# Designing a minibinder against a Rhizobiaceae DUF3768 protein

This site posed a mixed chemical problem: aromatic rings and methionines offered nonpolar surface, but they lay among carboxylates and loop backbone groups that are costly to strip of water without supplying a partner. The target was a DUF3768 domain-containing protein from Rhizobiaceae, and the binder was a helical, 94-residue miniprotein.

Target sequence: MAGAAITRIASDGPPTPRHESPPTTAGFSFQEDDIATDDEKTIRIRELNDELRTTGRVLNGRVIAMGGLVNDTPEKRHQVFEAVAKFDEWTTGDDPYGEHDFGKVVVEGEAFIWKIDYYSLDEAHGSEHPDDQKTTIRVLTLMYAEDY

Starting binder: QKTEDETLNLSIEEVQRFLLGYPNFERRGADPSLPYGERKALIKRRVRDEVERLNADPSLSPVERFERLAQFLKENFGASDYALRKLQRRLRAQ

The two are predicted to dock like this:
Amino acid sequence: MAGAAITRIASDGPPTPRHESPPTTAGFSFQEDDIATDDEKTIRIRELNDELRTTGRVLNGRVIAMGGLVNDTPEKRHQVFEAVAKFDEWTTGDDPYGEHDFGKVVVEGEAFIWKIDYYSLDEAHGSEHPDDQKTTIRVLTLMYAEDY
Amino acid sequence: QKTEDETLNLSIEEVQRFLLGYPNFERRGADPSLPYGERKALIKRRVRDEVERLNADPSLSPVERFERLAQFLKENFGASDYALRKLQRRLRAQ
């Protein structure tokens, strides 16, 4: 499942992110040149997010802790990550676009959230093309729910 | 279109939630050397102040308020247009 998503990324050929917003006019080739649809882009993002969440490793991916979880033991942080890696309780309220970029877990009676954010390579701005793994730093953040 | 504009309200909580949890360079919005709780409090205050200012300006339409908010988030926190489109959709559902 996750391995198929990775293979699909490599085997699909890259969706070519358009370097600039397509013109808003119709009547030229730009809409045909934007072959990746919003649904296809979302599927790609979800696959990359799921791989990072379940394995902790993707190109340009990072897993971090924030808030009080930073001050806990490495064993506690690993335990939280393991719970996040097993997460499969998608709801429309928490995942309205199907990107699999947010969720909640309970570990030993304590509530945590996890979220995935997309940064450009300069790490100072959000990525404009989260489906483009080569130009996006993908960060999975773990934290106590009370810190969110 | 007009219905979307009329339902677009700037929710302080939703904008704060949009920004919370960003890594240490939450975008020049707070000193990254500060403890997380202090960075969170500063970011929440900056968002509250800006949203209150925008909501209180009678010269701005709902769409103009979001455009000003989006510019503020881009300039101060590095938000992408991709993320801002998702925020806008969320604010319209409020």
């Amino acid at each position: 499942m996750a391995g198929a998503a990775i293979t699909r990324i490599a085997s699909d050929g890259p969706p070519t992110p358009r370097h600039e917003s397509p013109p808003t006019t119709a009547g030229f080739s730009f809409q045909e040149d934007d072959i990746a649809t919003d649904d296809e882009k979302t599927i790609r993002i979800r696959e990359l997010n799921d791989e990072l969440r379940t394995t902790g490793r993707v190109l340009n991916g990072r897993v971090i802790a924030m808030g009080g979880l930073v001050n806990d033991t490495p064993e506690k942080r690993h335990q939280v990550f393991e719970a996040v890696a097993k997460f499969d309780e998608w709801t429309t309220g928490d995942d309205p676009y199907g990107e699999h970029d947010f969720g909640k877990v309970v570990v030993e009676g304590e509530a945590f959230i996890w979220k995935i954010d997309y940064y450009s390579l300069d790490e100072a701005h959000g990525s404009e093309h989260p489906d483009d793994q080569k130009t996006t730093i993908r960060v999975l953040t773990l934290m106590y729910a009370e810190d969110y | 279109q007009k219905t979307e504009d009329e339902t677009l309200n700037l929710s302080i909580e939703e904008v704060q939630r949009f920004l919370l949890g960003y890594p240490n360079f939450e975008r020049r919005g707070a000193d990254p050397s500060l403890p997380y709780g202090e960075r969170k409090a500063l970011i929440k205050r900056r968002v509250r102040d800006e949203v209150e200012r925008l909501n209180a300006d009678p010269s701005l339409s709902p769409v103009e308020r979001f455009e000003r908010l989006a510019q503020f988030l881009k300039e101060n926190f590095g938000a992408s247009d991709y993320a801002l489109r998702k925020l806008q959709r969320r604010l319209r559902a409020q």

All structures and outcomes here were computed predictions, untested by experiment.

In the starting model, binder Tyr22 and Pro23 lay against target Tyr119, while binder Arg17, Tyr36 and Lys40 gathered around the target's C-terminal end. Binder residues 78 to 89 followed the target loops bearing Glu99 and Glu128.

## 1. R90Q

Given R90Q, binding to the target was predicted to drop. Arg90, in the binder's last helix, had only grazed target Gly93, Pro96 and Tyr97. Glutamine settled against Tyr97, but the pose shifted, and despite new contacts elsewhere the binder lost touch with target Tyr148 and Gly67. Those losses may have outweighed the gains. The starting design remained the running best.

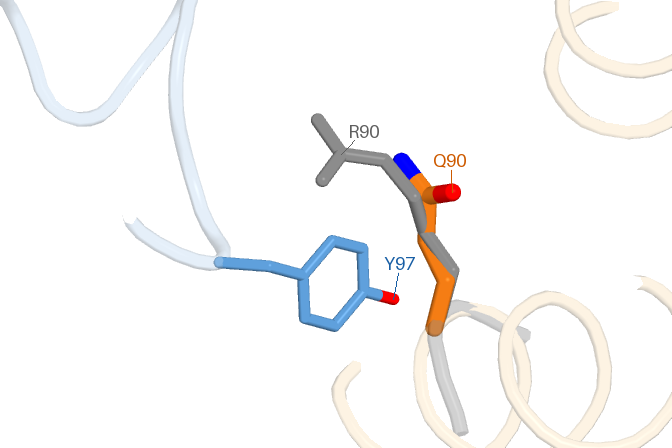
R90Q near target Tyr97, with the old side chain gray, the new one orange and target residues blue. Throughout, dashed lines are the polar contacts of just the one model drawn; the text follows the consensus of the predictions, so the two can differ.

## 2. Y82R

For mutant Y82R, predicted affinity fell far below the running best. Tyr82, in the same helix, had hydrogen-bonded to target Glu99 and rested against Tyr118 and Pro130. Arginine might seem suited to an acidic neighborhood, yet no reliable binding mode emerged. I suspect charge could not substitute for the ring's shape.

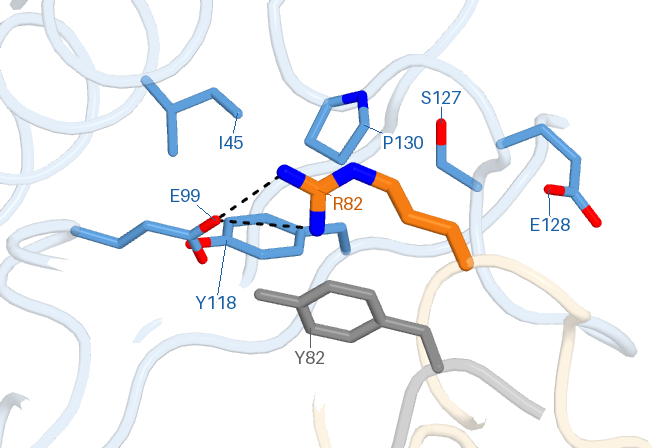
Y82R with target Ile45, Glu99, Tyr118 and Pro130.

## 3. G21V

As I read it, G21V was a non-event for predicted binding. This binder loop glycine had brushed target Met66, Lys115, Asp117 and Thr141. Valine leaned on target Tyr148 instead, in a shifted pose. The extra bulk was tolerated without clear benefit and was not kept.

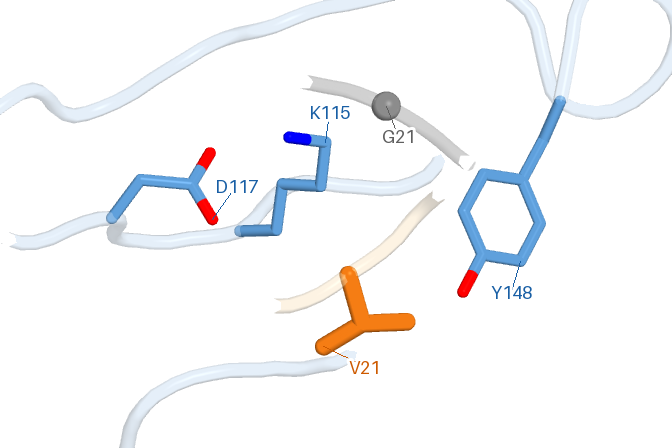
G21V with target Lys115, Asp117 and Tyr148.

## 4. N24L

With N24L, the complex was predicted to form far more readily. Asn24, in binder helix 3, had held no consistent contact, whereas leucine nestled against target Tyr119 and Glu123. Binder Arg17 and Leu20 also gained backbone hydrogen bonds to target Tyr148 and Lys115, respectively, and Leu20 met Tyr148. Covering an aromatic face with an aliphatic side chain probably steadied this whole stretch. N24L became the running best.

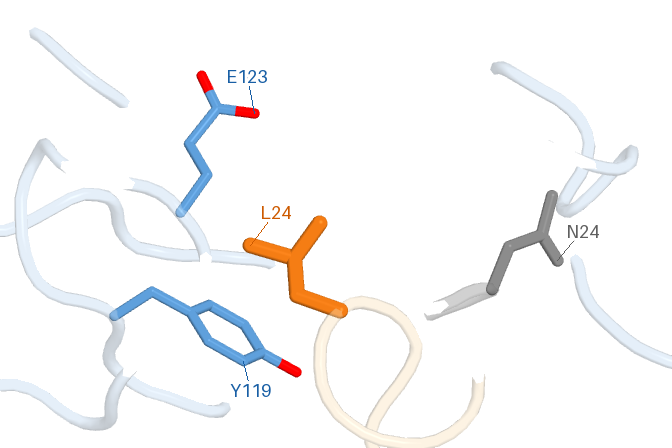
N24L with target Tyr119 and Glu123.

## 5. L19A

Predicted binding declined with L19A. Neither side chain at this position in binder helix 2 engaged the target steadily, but the pose moved and the newly gained contacts of binder Arg17 and Leu20 disappeared. Leu19 may have supported its neighbors from within the binder, so losing it could matter indirectly.

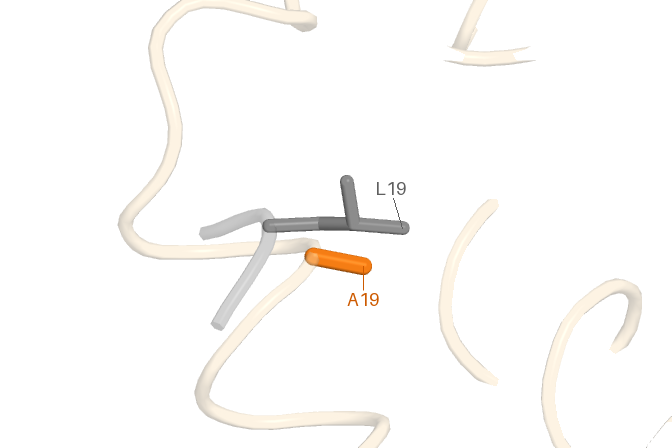
L19A, with no target residue near enough to draw.

## 6. K86L

Mutant K86L had a much lower predicted affinity than the running best. From the binder's last helix, Lys86 had formed salt bridges with target Glu99 and Asp101. Leucine contacted target Tyr97 instead, and binder Arg17 and Leu20 let go of target Tyr148. Depriving two carboxylates of their countercharge was the likeliest cost.

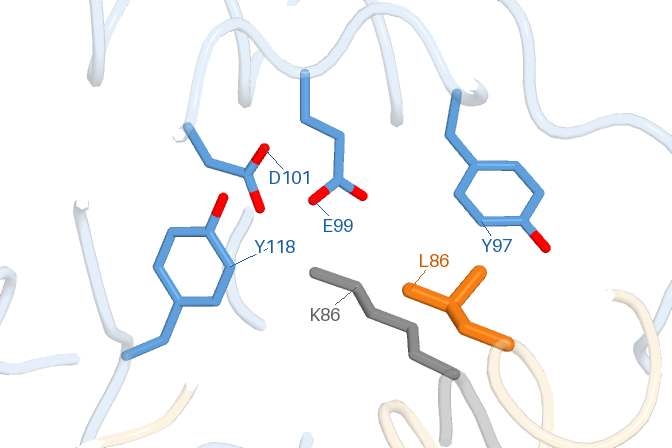
K86L with target Tyr97, Glu99 and Asp101.

## 7. Y36S

The way I see it, Y36S was a large loss for predicted binding. Tyr36, in binder helix 4, had covered target Met66, Gly67 and Met143 and hydrogen-bonded to the Asp147 backbone. Serine retained none of this, presumably being too short, and the pose shifted, shedding further contacts.

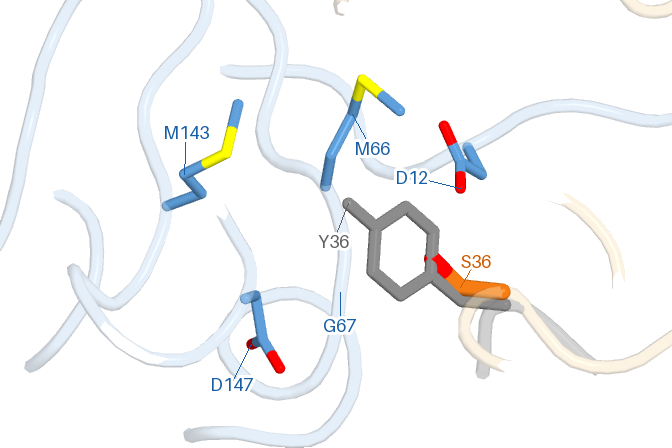
Y36S with target Met66, Gly67, Met143 and Asp147.

## 8. Y82W

Once the binder carried Y82W, the complex was expected to form far less readily. Tryptophan still hydrogen-bonded to target Glu99, touched Ile45 and Pro130, and reached Lys41. However, it gave up target Tyr118 and the backbone hydrogen bond to Glu128, and the binder was displaced. Aromaticity alone seemed insufficient, with the larger indole probably fitting poorly.

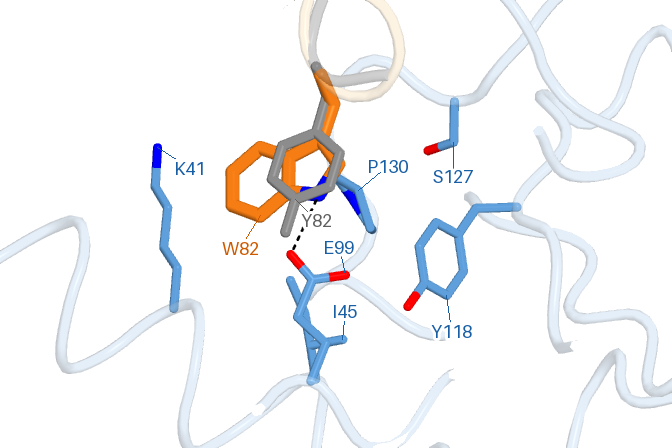
Y82W with target Lys41, Ile45, Glu99, Tyr118 and Pro130.

## 9. K40I

Given K40I, modelled binding weakened. Lys40, a helical turn beyond binder Tyr36, had donated a hydrogen bond to the backbone of target Asp147. Isoleucine has no side-chain donor and found no lasting contact. Tyr36 lost its own bond to that backbone too, suggesting that the pair held the target's tail together.

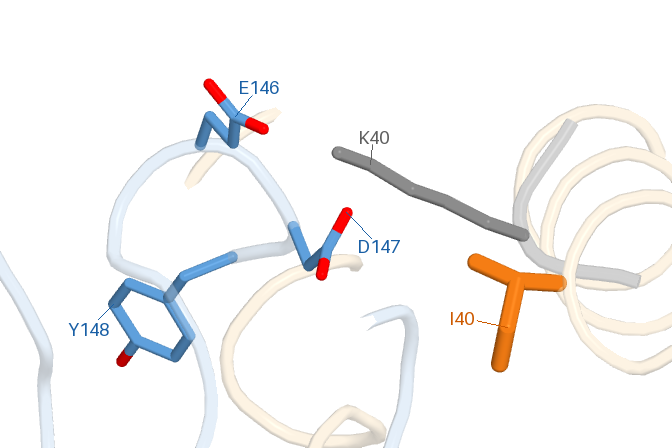
K40I with target Glu146, Asp147 and Tyr148.

## 10. E67R

For mutant E67R, predicted affinity roughly matched the running best. Neither side chain, in binder helix 5, stayed in contact with the target, and elsewhere one backbone hydrogen bond replaced another. The charge reversal apparently lay too far from the interface to matter, and it was not kept.

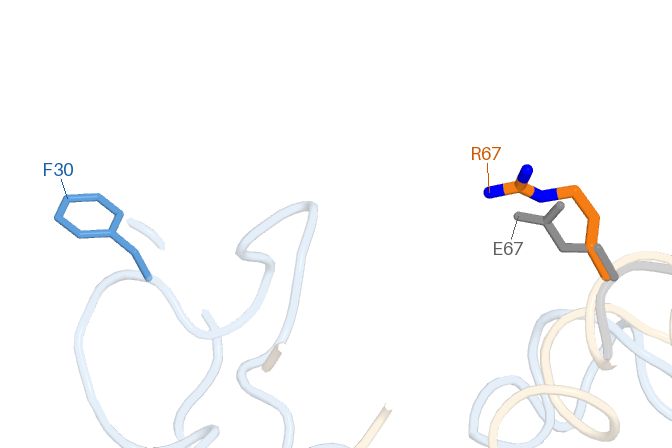
E67R with target Phe30.

## 11. Y82T

To my eye, Y82T was a heavy loss for predicted binding. The model could not place this binder with any certainty. Threonine retains a hydroxyl but probably could not span the space between target Ile45, Glu99, Tyr118 and Pro130. Smaller, larger and charged replacements for binder Tyr82 had all fared badly.

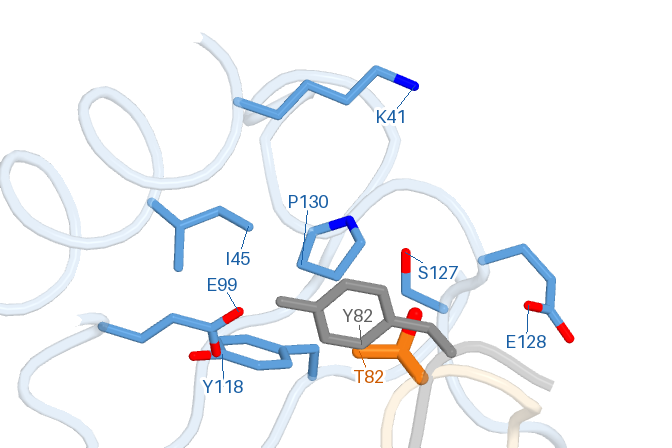
Y82T with target Ile45, Glu99, Tyr118 and Pro130.

## 12. Y22D

With Y22D, the complex was predicted to form more readily. Binder loop residue Tyr22 had lain against target Asp117 and Tyr119. Aspartate kept both contacts and added a hydrogen bond to Tyr119, despite the like charge of Asp117 close by. Binder Leu24 gained a backbone hydrogen bond to Tyr119 and traded target Glu123 for Ala124 and His125, while two hydrogen bonds elsewhere lapsed. Better seating around Tyr119 plausibly outweighed the repulsion. N24L/Y22D became the running best.

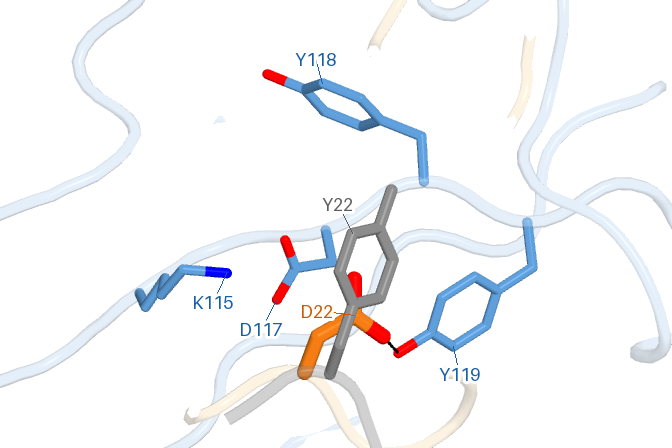
Y22D with target Lys115, Asp117, Tyr118 and Tyr119.

## 13. Y36A

Binding was predicted to fall with Y36A. Alanine abandoned the tyrosine's contacts with target Gly67, Met143 and Asp147, and binder Leu20 slipped off target Tyr148. As with serine, a short side chain apparently could not bridge the gap. The penalty was milder this time, though against a different running best.

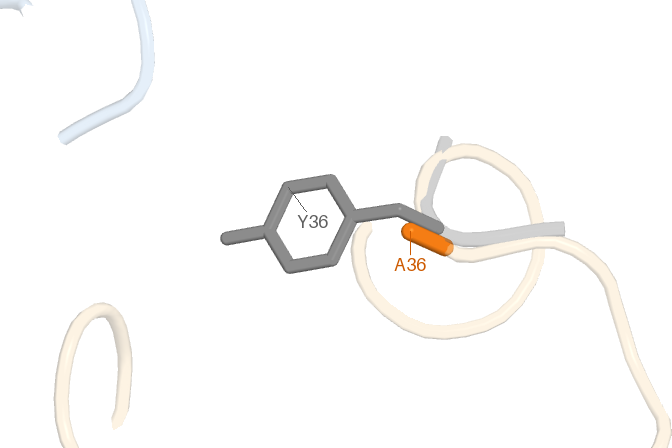
Y36A, with no target residue near enough to draw.

## 14. L20F

Mutant L20F showed lower predicted affinity than the running best. Phenylalanine in this binder loop touched target Tyr148 just as leucine had, but binder Tyr36 lost target Met143. The ring brought no new partner and may have disturbed the nearby packing.

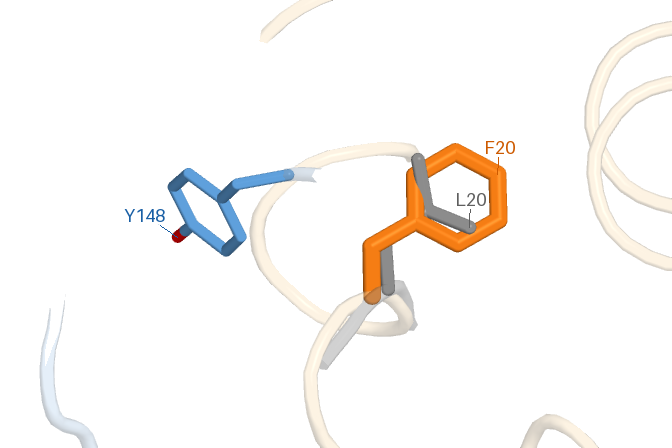
L20F with target Tyr148.

## 15. L20Y

In my reading, L20Y was a major loss for predicted binding. Tyrosine kept the contact with target Tyr148 and even added a backbone hydrogen bond to target Lys115, so the contacts did not explain the result. Together with phenylalanine, it suggested that rings suited this position less well than leucine.

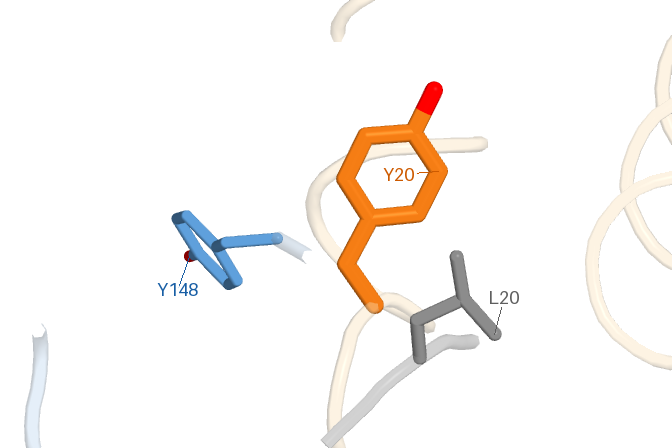
L20Y with target Tyr148.

## 16. L24G

After L24G, the complex was expected to form less readily. Glycine preserved the backbone hydrogen bond to target Tyr119 but lost leucine's packing against Tyr119, Ala124 and His125. This pointed to the side chain itself as a contributor, although glycine may also have loosened the binder's helix.

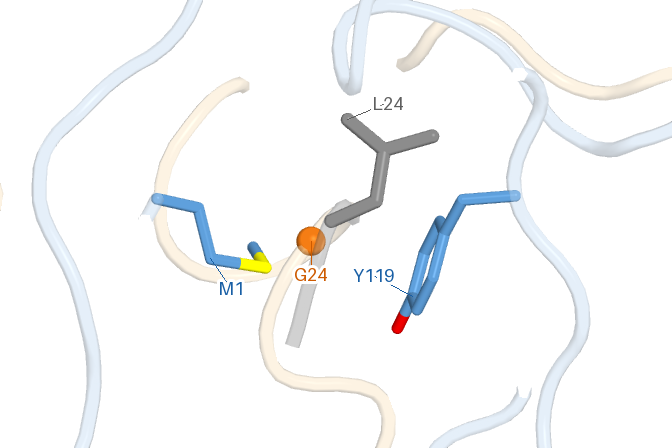
L24G with target Met1 and Tyr119.

## What the predictions favored

The best design overall was N24L/Y22D, with a confidently modelled interface and far better predicted binding than the start.

Final binder: QKTEDETLNLSIEEVQRFLLGDPLFERRGADPSLPYGERKALIKRRVRDEVERLNADPSLSPVERFERLAQFLKENFGASDYALRKLQRRLRAQ

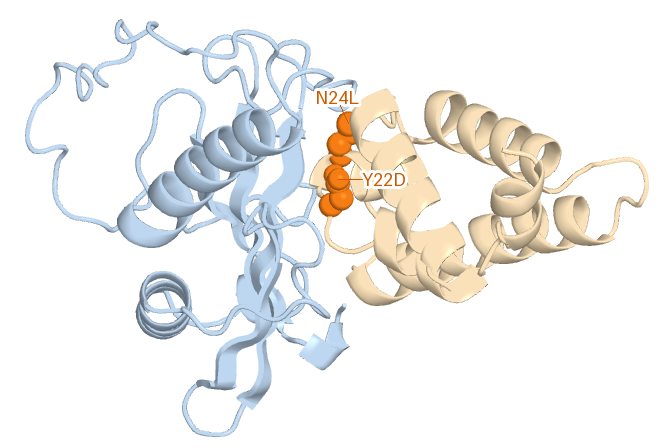
The final complex, with the target pale blue, the binder pale orange and the side chains changed from the start as orange spheres.

Around target Tyr119, the predictions favored a nonpolar leucine at binder position 24 and a short hydrogen-bonding aspartate at 22. At the target's C-terminal end, they favored leucine at 20 against Tyr148, tyrosine at 36 reaching Met143 and the Asp147 backbone, and a lysine donor at 40, with binder Leu19 probably in support. At the acidic loop, they favored tyrosine at 82, spanning Glu99 and Pro130, and a positive lysine at 86, paired with Glu99 and Asp101.

They argued against shortening binder residues 19, 24 or 36, placing rings at 20, making either lysine hydrophobic, swapping Arg90 for glutamine, or replacing Tyr82. Added hydrophobic surface appeared useful where it covered a target ring from a previously idle position, and costly where it displaced a hydrogen bond or salt bridge.